Biochemist: What is the target, and where does the minibinder sit?

Structural biologist: It is a DUF35 domain-containing protein from Pseudomonadota. The site is a largely hydrophobic patch of strands bordered by loops. All structures and outcomes here come from a prediction model, so real binding may differ.

Biochemist: The target sequence is: MSTEQPETLPVPPTRLRTPFFMEYPLGLFNGRFSREMRDNGRLMGMVCRHCGFSMLPPQAVCSVCHGENFEDPQWVEMGPEATVAGFMSFNMPFIDTNDLSVQSSAYPVGVLMVDSPGRNAGFLWHYIGETDLSKVHNGMRVRAVFRPEAERKGLMTDILYWEPVRDPATTQGD

The starting binder is: MDEELLRALEEVLDGGGDIDAAVDAFFDFMGVRDPRERRRARRALRRTVRRQRRYRRRDPGITPFQLMLYMAKRLVMVLES

Predicted complex (target, then binder):
């Protein structure tokens, strides 16, 4: 190991680097999901017609009841708010030994329960837009921040991160 | 620590590793500390892991992150029931 000070990982594999590095295959269900993010800055998932559970990303076979949803899929908009169910930090910042400062270039990543009109939430991994980990907790409310339309490509990176939402005492439907 | 969970899940997806140890690490990640809740959910989470391991052999795109999402969804469903 004689290289200059690299990032924490020299060249991390792309599929292990972020929870959304995997590109969704283009098709009726995943294609619409991708196009809705790219073109309209929104998350489109499905509700299982058999059991009512949410499917995000959308899929033809329900992961809960195994019912098939190929015909007449029930598309619904999900979000833009979500609840953090768990989170982790992958990037241990380098500690500058000169003044012990912490250099952080990455947000924590969370399992997000995305608001849905179906039973249960839509579940996604994504960045939480808060670098002070003492401010991040399970149960925390967050909201998707989409890139400007010109920068979107139909990928999960069309969402920059999910920023913390002020605790809205007036929001009763969540 | 978080990388240890992902490594444990990758090992289980590849057909090795200790499924119960990976499930325990997952409970720690989700903040589930109550032994009763862990007991209620363990069988369902083990089944989820085994299903995704079998699926991984047909679809190499299944990752530890995706497994964690399926496990989280299953956990919430069991504990709310």
């Amino acid at each position: 190991m004689s290289t200059e000070q690299p990032e924490t990982l020299p060249v991390p594999p792309t599929r292990l680097r972020t929870p959304f590095f995997m590109e969704y295959p283009l098709g009726l269900f995943n294609g619409r999901f991708s196009r809705e993010m790219r073109d309209n800055g929104r998350l489109m998932g499905m509700v299982c017609r058999h059991c009512g559970f949410s499917m995000l990303p959308p899929q033809a076979v329900c992961s809960v009841c195994h019912g098939e949803n190929f015909e007449d899929p029930q598309w619904v908009e999900m979000g833009p708010e979500a609840t953090v169910a768990g989170f982790m930090s992958f990037n241990m910042p380098f500690i500058d030994t000169n003044d012990l400062s912490v250099q952080s270039s990455a947000y924590p990543v969370g399992v997000l329960m995305v608001d849905s009109p179906g039973r249960n939430a839509g579940f996604l991994w994504h960045y939480i837009g808060e670098t002070d980990l003492s401010k991040v907790h399970n149960g925390m409310r967050v909201r998707a921040v989409f890139r400007p339309e010109a920068e979107r490509k139909g990928l999960m990176t069309d969402i920059l991160y999910w920023e913390p939402v002020r605790d809205p005492a007036t929001t009763q439907g969540d | 620590m978080d990388e240890e969970l992902l490594r444990a899940l990758e090992e289980v997806l590849d057909g090795g590793g200790d499924i119960d140890a990976a499930v325990d690490a997952f409970f720690d990640f989700m903040g589930v500390r109550d032994p009763r809740e862990r007991r209620r959910a363990r069988r369902a989470l083990r089944r989820t892991v085994r299903r995704q391991r079998r699926y991984r052999r047909r679809d190499p795109g299944i990752t530890p992150f995706q497994l964690m999402l399926y496990m989280a969804k299953r956990l919430v469903m069991v504990l709310e029931s």

The first step is F29L+K73N+V76A. What do those residues touch?

Structural biologist: Edited residues are always the binder's, and their partners are the target's. F29, in helix 2, lies against G86, F87, M88 and V111. In helix 4, K73 and V76 meet F123, and K73 hydrogen-bonds to S63. The step is predicted to weaken binding and gives no reliable pose. All three side chains shrink, perhaps leaving hydrophobic surface uncovered.

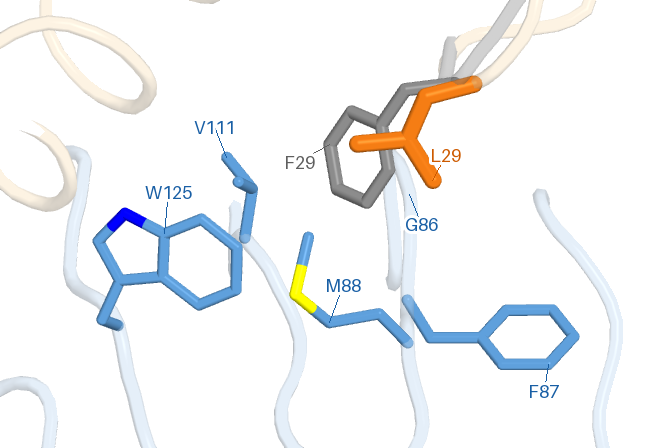
F29L overlaid on the earlier pose near target F87, M88 and V111, with the old side chain gray, the new one orange and target residues blue. Dashes in these pictures mark polar contacts in a single prediction; a bond that most other predictions lack is treated as absent in the text.

Biochemist: What about M30A+M68F+K73A, again from the start?

Structural biologist: M30 touches A85, M68 rests on M88 and W125, and K73 reaches S63 and F123. Predicted binding weakens, and the placement is uncertain. Alanine offers little packing and phenylalanine is stiffer than methionine, but no single edit can be blamed.

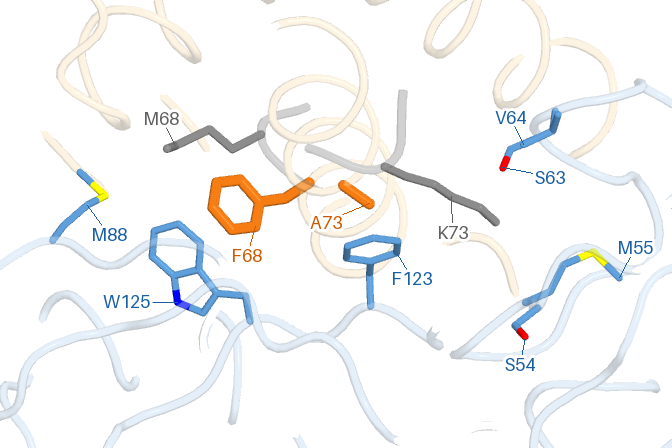
K73A and M68F with target S63, M88, F123 and W125.

Biochemist: And F29L+F65L+L69R?

Structural biologist: Alongside F29's patch, F65 contacts F90 and W125, with a backbone hydrogen bond to W125. L69 nestles among V111, F123, L124 and W125. This is predicted to weaken binding, with no dependable pose. Losing two rings and putting charge among nonpolar groups could both be costly.

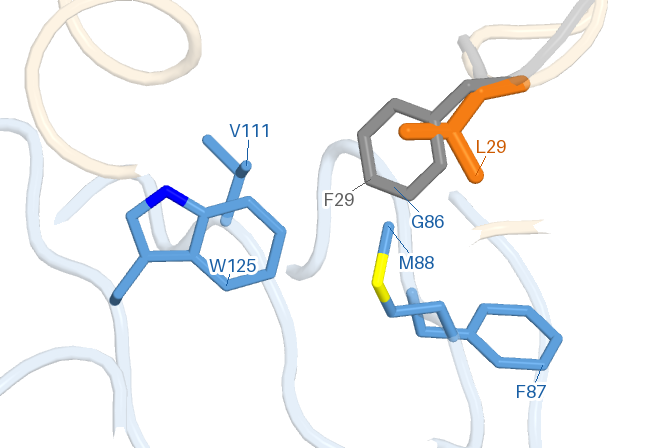
F29L overlaid on the earlier pose beside target G86, F87, M88 and V111.

Biochemist: How does E3V+M68L+A72L+K73R fare?

Structural biologist: E3 grazes F90, M68 covers M88 and W125, and A72 joins K73 against F123. The model expects weaker binding and cannot place the binder with confidence. Larger side chains might crowd F123.

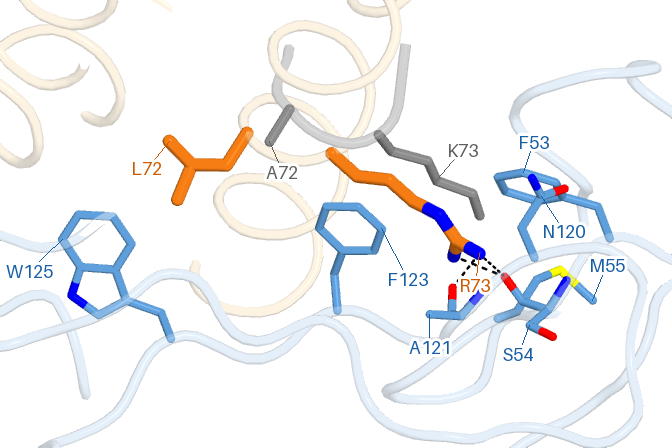
K73R and A72L near target N120, F123 and W125.

Biochemist: What happens with D14N+V76H+M77H?

Structural biologist: D14 has no lasting partner, V76 touches F123, and M77 meets F53 and V64. The step is predicted to strengthen binding greatly and becomes the best design so far. H76 now reaches M113 as well as F123, H77 keeps methionine's partners, and N14 stays clear of the target. The wider coverage by H76 may help, though the edits are not separated.

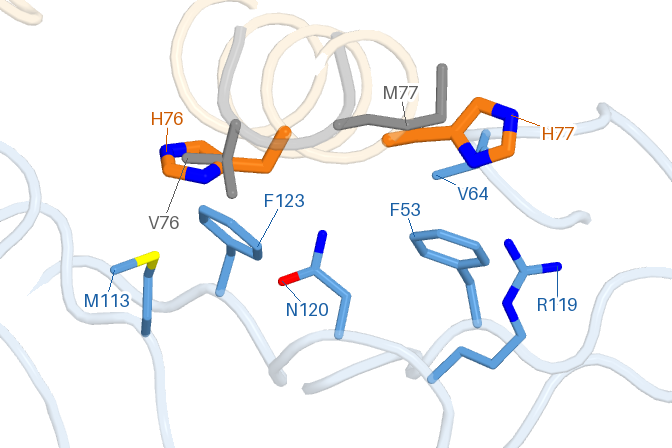
V76H and M77H with target F53, V64, M113 and F123.

Biochemist: Building on that, what does F29V+G61Y+K73S do?

Structural biologist: F29 holds its usual patch, loop residue G61 skims F21, and K73 lies on F123. Predicted binding weakens sharply, and the binder shifts. V29 retains only M88. Y61 meets P25, S73 keeps F123 and hydrogen-bonds to N120, and the binder's M68 gains V111. These additions apparently cannot offset the losses, possibly those around the missing ring.

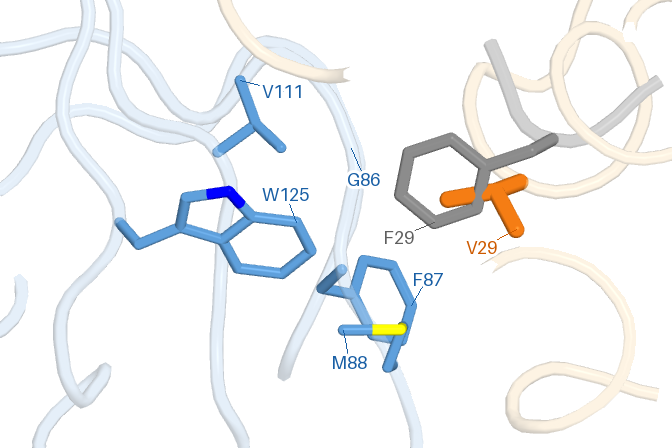
F29V beside target G86, F87, M88 and V111.

Biochemist: And E3F+F65L+K73Y?

Structural biologist: E3 has no persistent contact here, F65 packs against W125 and bonds to it through the backbone, and K73 touches F123. Much weaker binding is predicted, without a trustworthy pose. Leucine may cover tryptophan less well than a ring does, or tyrosine may fit poorly at 73.

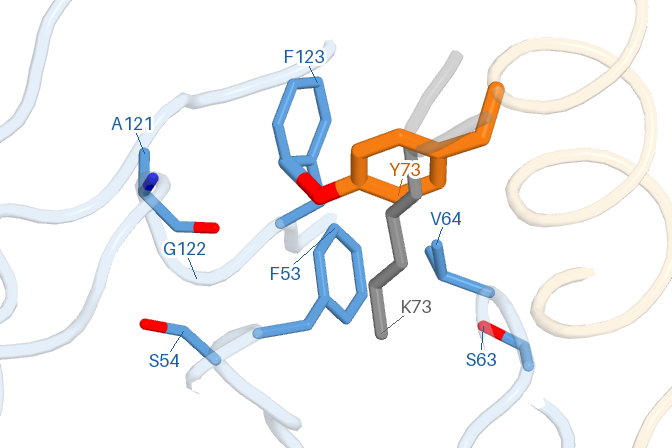
K73Y near target S63, V64 and F123.

Biochemist: What about D2M+E3Y+R7K+H77I?

Structural biologist: In helix 1, D2 touches M88 and hydrogen-bonds to the S89 backbone, while E3 and R7 have no regular partners. H77 rests on F53 and V64. This is predicted to weaken binding severely, leaving the pose unresolved. Methionine cannot reproduce aspartate's hydrogen bond, which is one possible cause.

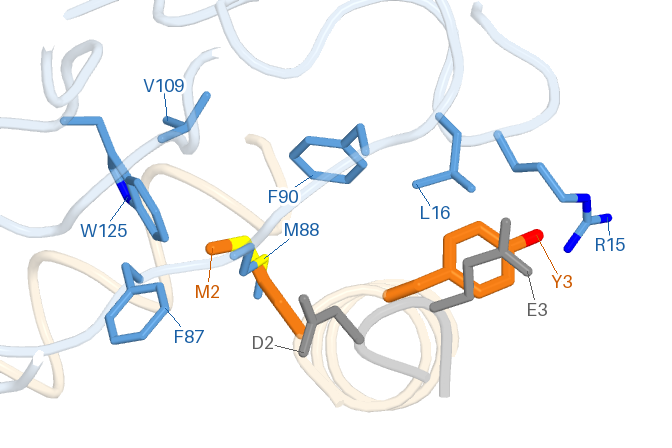
D2M and E3Y overlaid on the earlier pose near target M88 and F90.

Biochemist: Where does Q66E+Y70D+E80N lead?

Structural biologist: Q66 brushes M22, E23 and P25, Y70 leans on S63, and E80 grazes F53 and R119. The combination is predicted to strengthen binding and is carried forward. E66 only skims M22 and E23, while D70 and N80 make no steady contact. The contacts do not explain the gain.

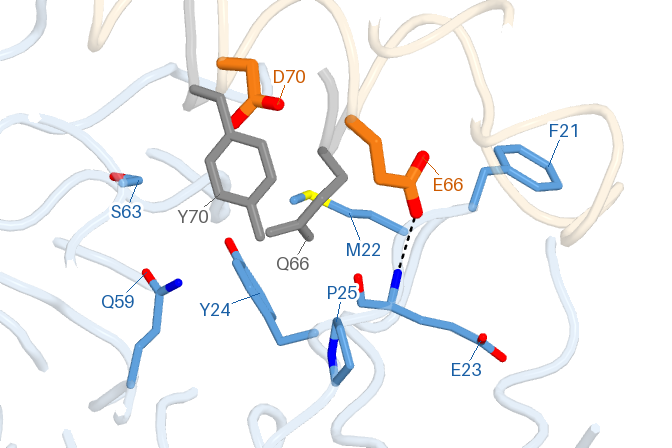
Q66E and Y70D near target M22, E23, P25 and S63.

Biochemist: How about E10Q+Y55L+R74L?

Structural biologist: Of these, only R74 has a consistent partner, V64. Binding is expected to weaken compared with the best design so far. None of the new residues holds a contact, so leucine may be too short to replace arginine's reach.

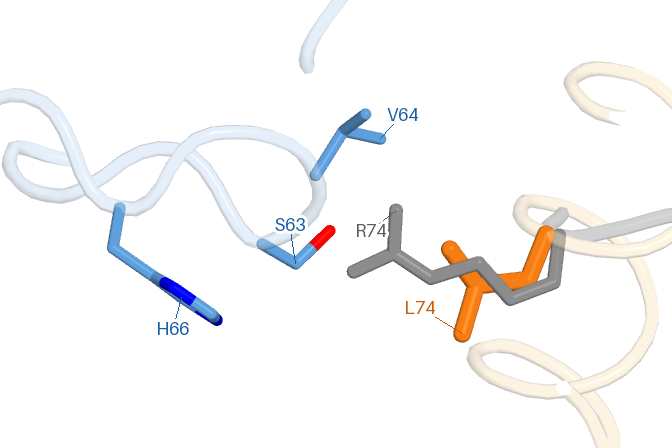
R74L near target S63, V64 and H66.

Biochemist: And L5M+M30Y+M68I+H76Y?

Structural biologist: L5 brushes M88, M30 touches A85, M68 meets M88 and W125, and H76 spans M113 and F123. A large weakening is predicted, with no convincing pose. Bulky tyrosines or a branched isoleucine may fit these spaces badly.

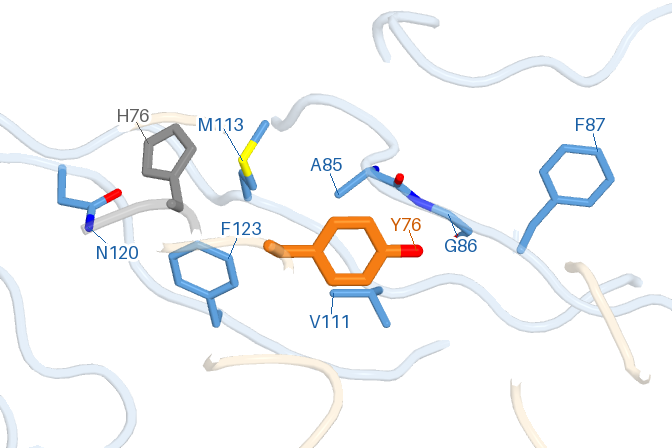
H76Y overlaid on the earlier pose near target M113, N120 and F123.

Biochemist: What does Q52Y+Y55L+P64K+L75A do?

Structural biologist: None of these residues, in helices 3 and 4, steadily touches the target. The step is predicted to strengthen binding and becomes the best design so far. The replacements stay off the target too, but the binder's M30 and K73 gain backbone hydrogen bonds with N138 and N120 respectively, while H77 loses V64. The effect may be indirect, through how the helices settle. Y55L also appears in a step with weaker predicted binding, so it earns no individual credit.

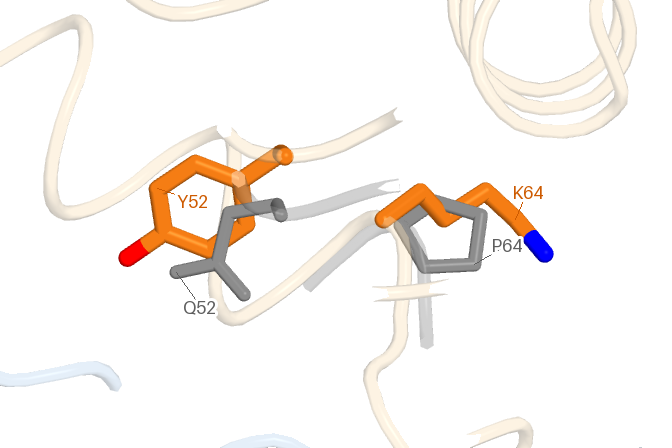
P64K and Q52Y, with no target residue close enough to be drawn.

Biochemist: From there, what about F29Y+T63Y+H77S?

Structural biologist: F29 has its hydrophobic patch and a backbone hydrogen bond with N138. The binder's T63 has no stable partner, and H77 skims R119 and N120. Predicted binding weakens greatly, and no firm pose emerges. The patch may have no place for tyrosine's hydroxyl, though the other edits could contribute.

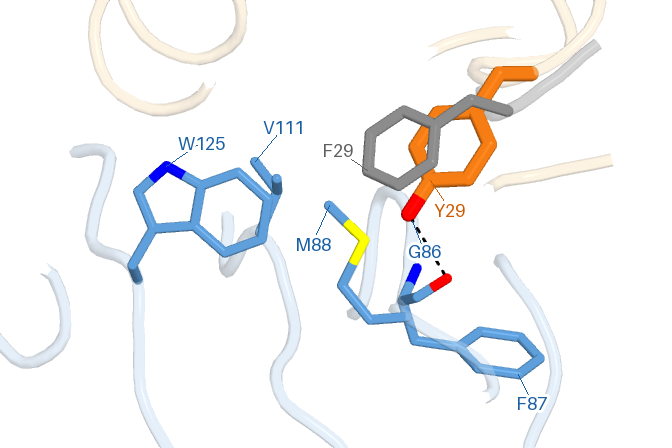
F29Y beside target G86, F87, M88 and V111.

Biochemist: And F29E+K73L+H76Y?

Structural biologist: F29 sits as before. K73 and H76 both touch F123 and hydrogen-bond with N120, and H76 also packs against M113 and N120. This is predicted to weaken binding drastically, with the placement in doubt. Glutamate brings charge to a nonpolar patch, and tyrosine may not match histidine's bonding geometry.

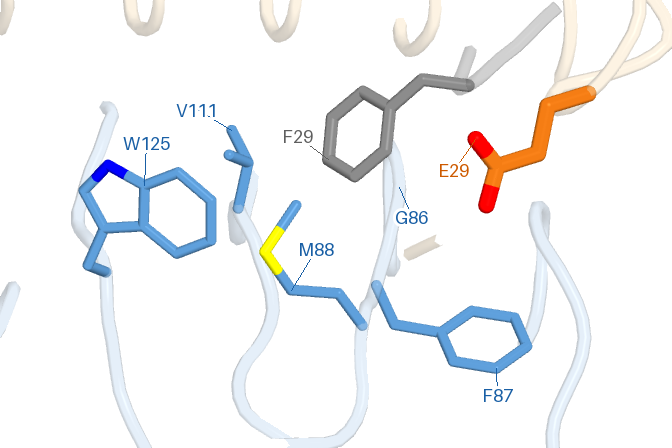
F29E overlaid on the earlier pose near target F87, M88 and V111.

Biochemist: What comes of G61S+F65Y+E66D?

Structural biologist: G61 has no steady partner, F65 sits on F90 and W125, and E66 now rests on M22. Predicted binding is essentially unchanged, so the edits are not kept. Y65 preserves both contacts and the W125 backbone bond, and adds F20. D66 merely brushes E23, and S61 stays clear. Position 65 seems to tolerate either ring, although gains and losses could cancel.

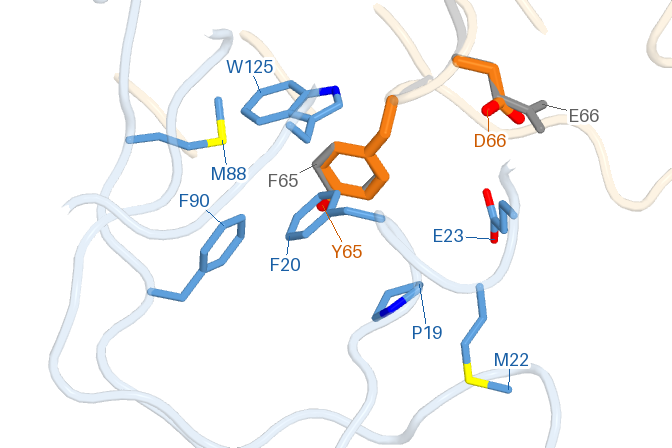
F65Y and E66D with target F20, M22, E23, F90 and W125.

Biochemist: Which design is best overall?

Structural biologist: The one combining D14N+V76H+M77H, Q66E+Y70D+E80N and Q52Y+Y55L+P64K+L75A. It has a confidently modelled interface and far stronger predicted binding than the start. Its sequence is: MDEELLRALEEVLNGGGDIDAAVDAFFDFMGVRDPRERRRARRALRRTVRRYRRLRRRDPGITKFELMLDMAKRAHHVLNS

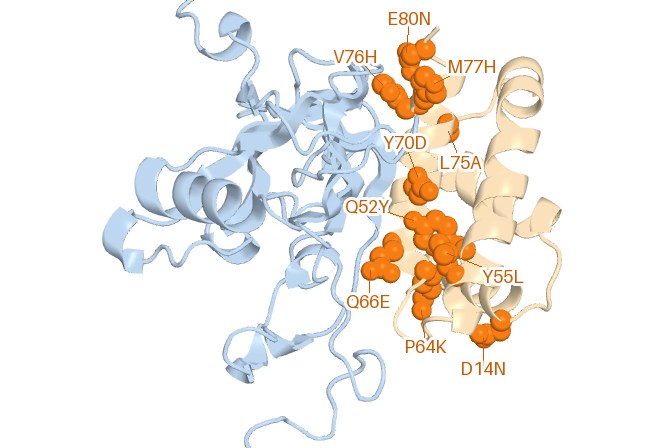
The final complex, with the target pale blue, the binder pale orange and side chains that differ from the start as orange spheres.

Biochemist: So what does this target want from a binder?

Structural biologist: The predictions favor a hydrophobic center with hydrogen bonds around it. On the binder, that means phenylalanine at 29 against the target's G86, F87, M88 and V111, phenylalanine or tyrosine at 65 against F90 and W125, and leucine at 69 among Y24, V111, F123, L124 and W125. The binder's L6 covers M88 and F90, its M68 meets W125, and its small A72 fits against F123.

Around these, the favored design has aspartate at 2 bonding to the target's S89, lysine at 73 and histidine at 76 engaging F123 and N120, and backbone bonds from 29 and 30 to N138. The predictions argue against replacing F29, M68 or K73, putting leucine at 65, charge at 69 or tyrosine at 76. Every step combines edits, so these preferences are inferences, and positions away from the interface may matter too.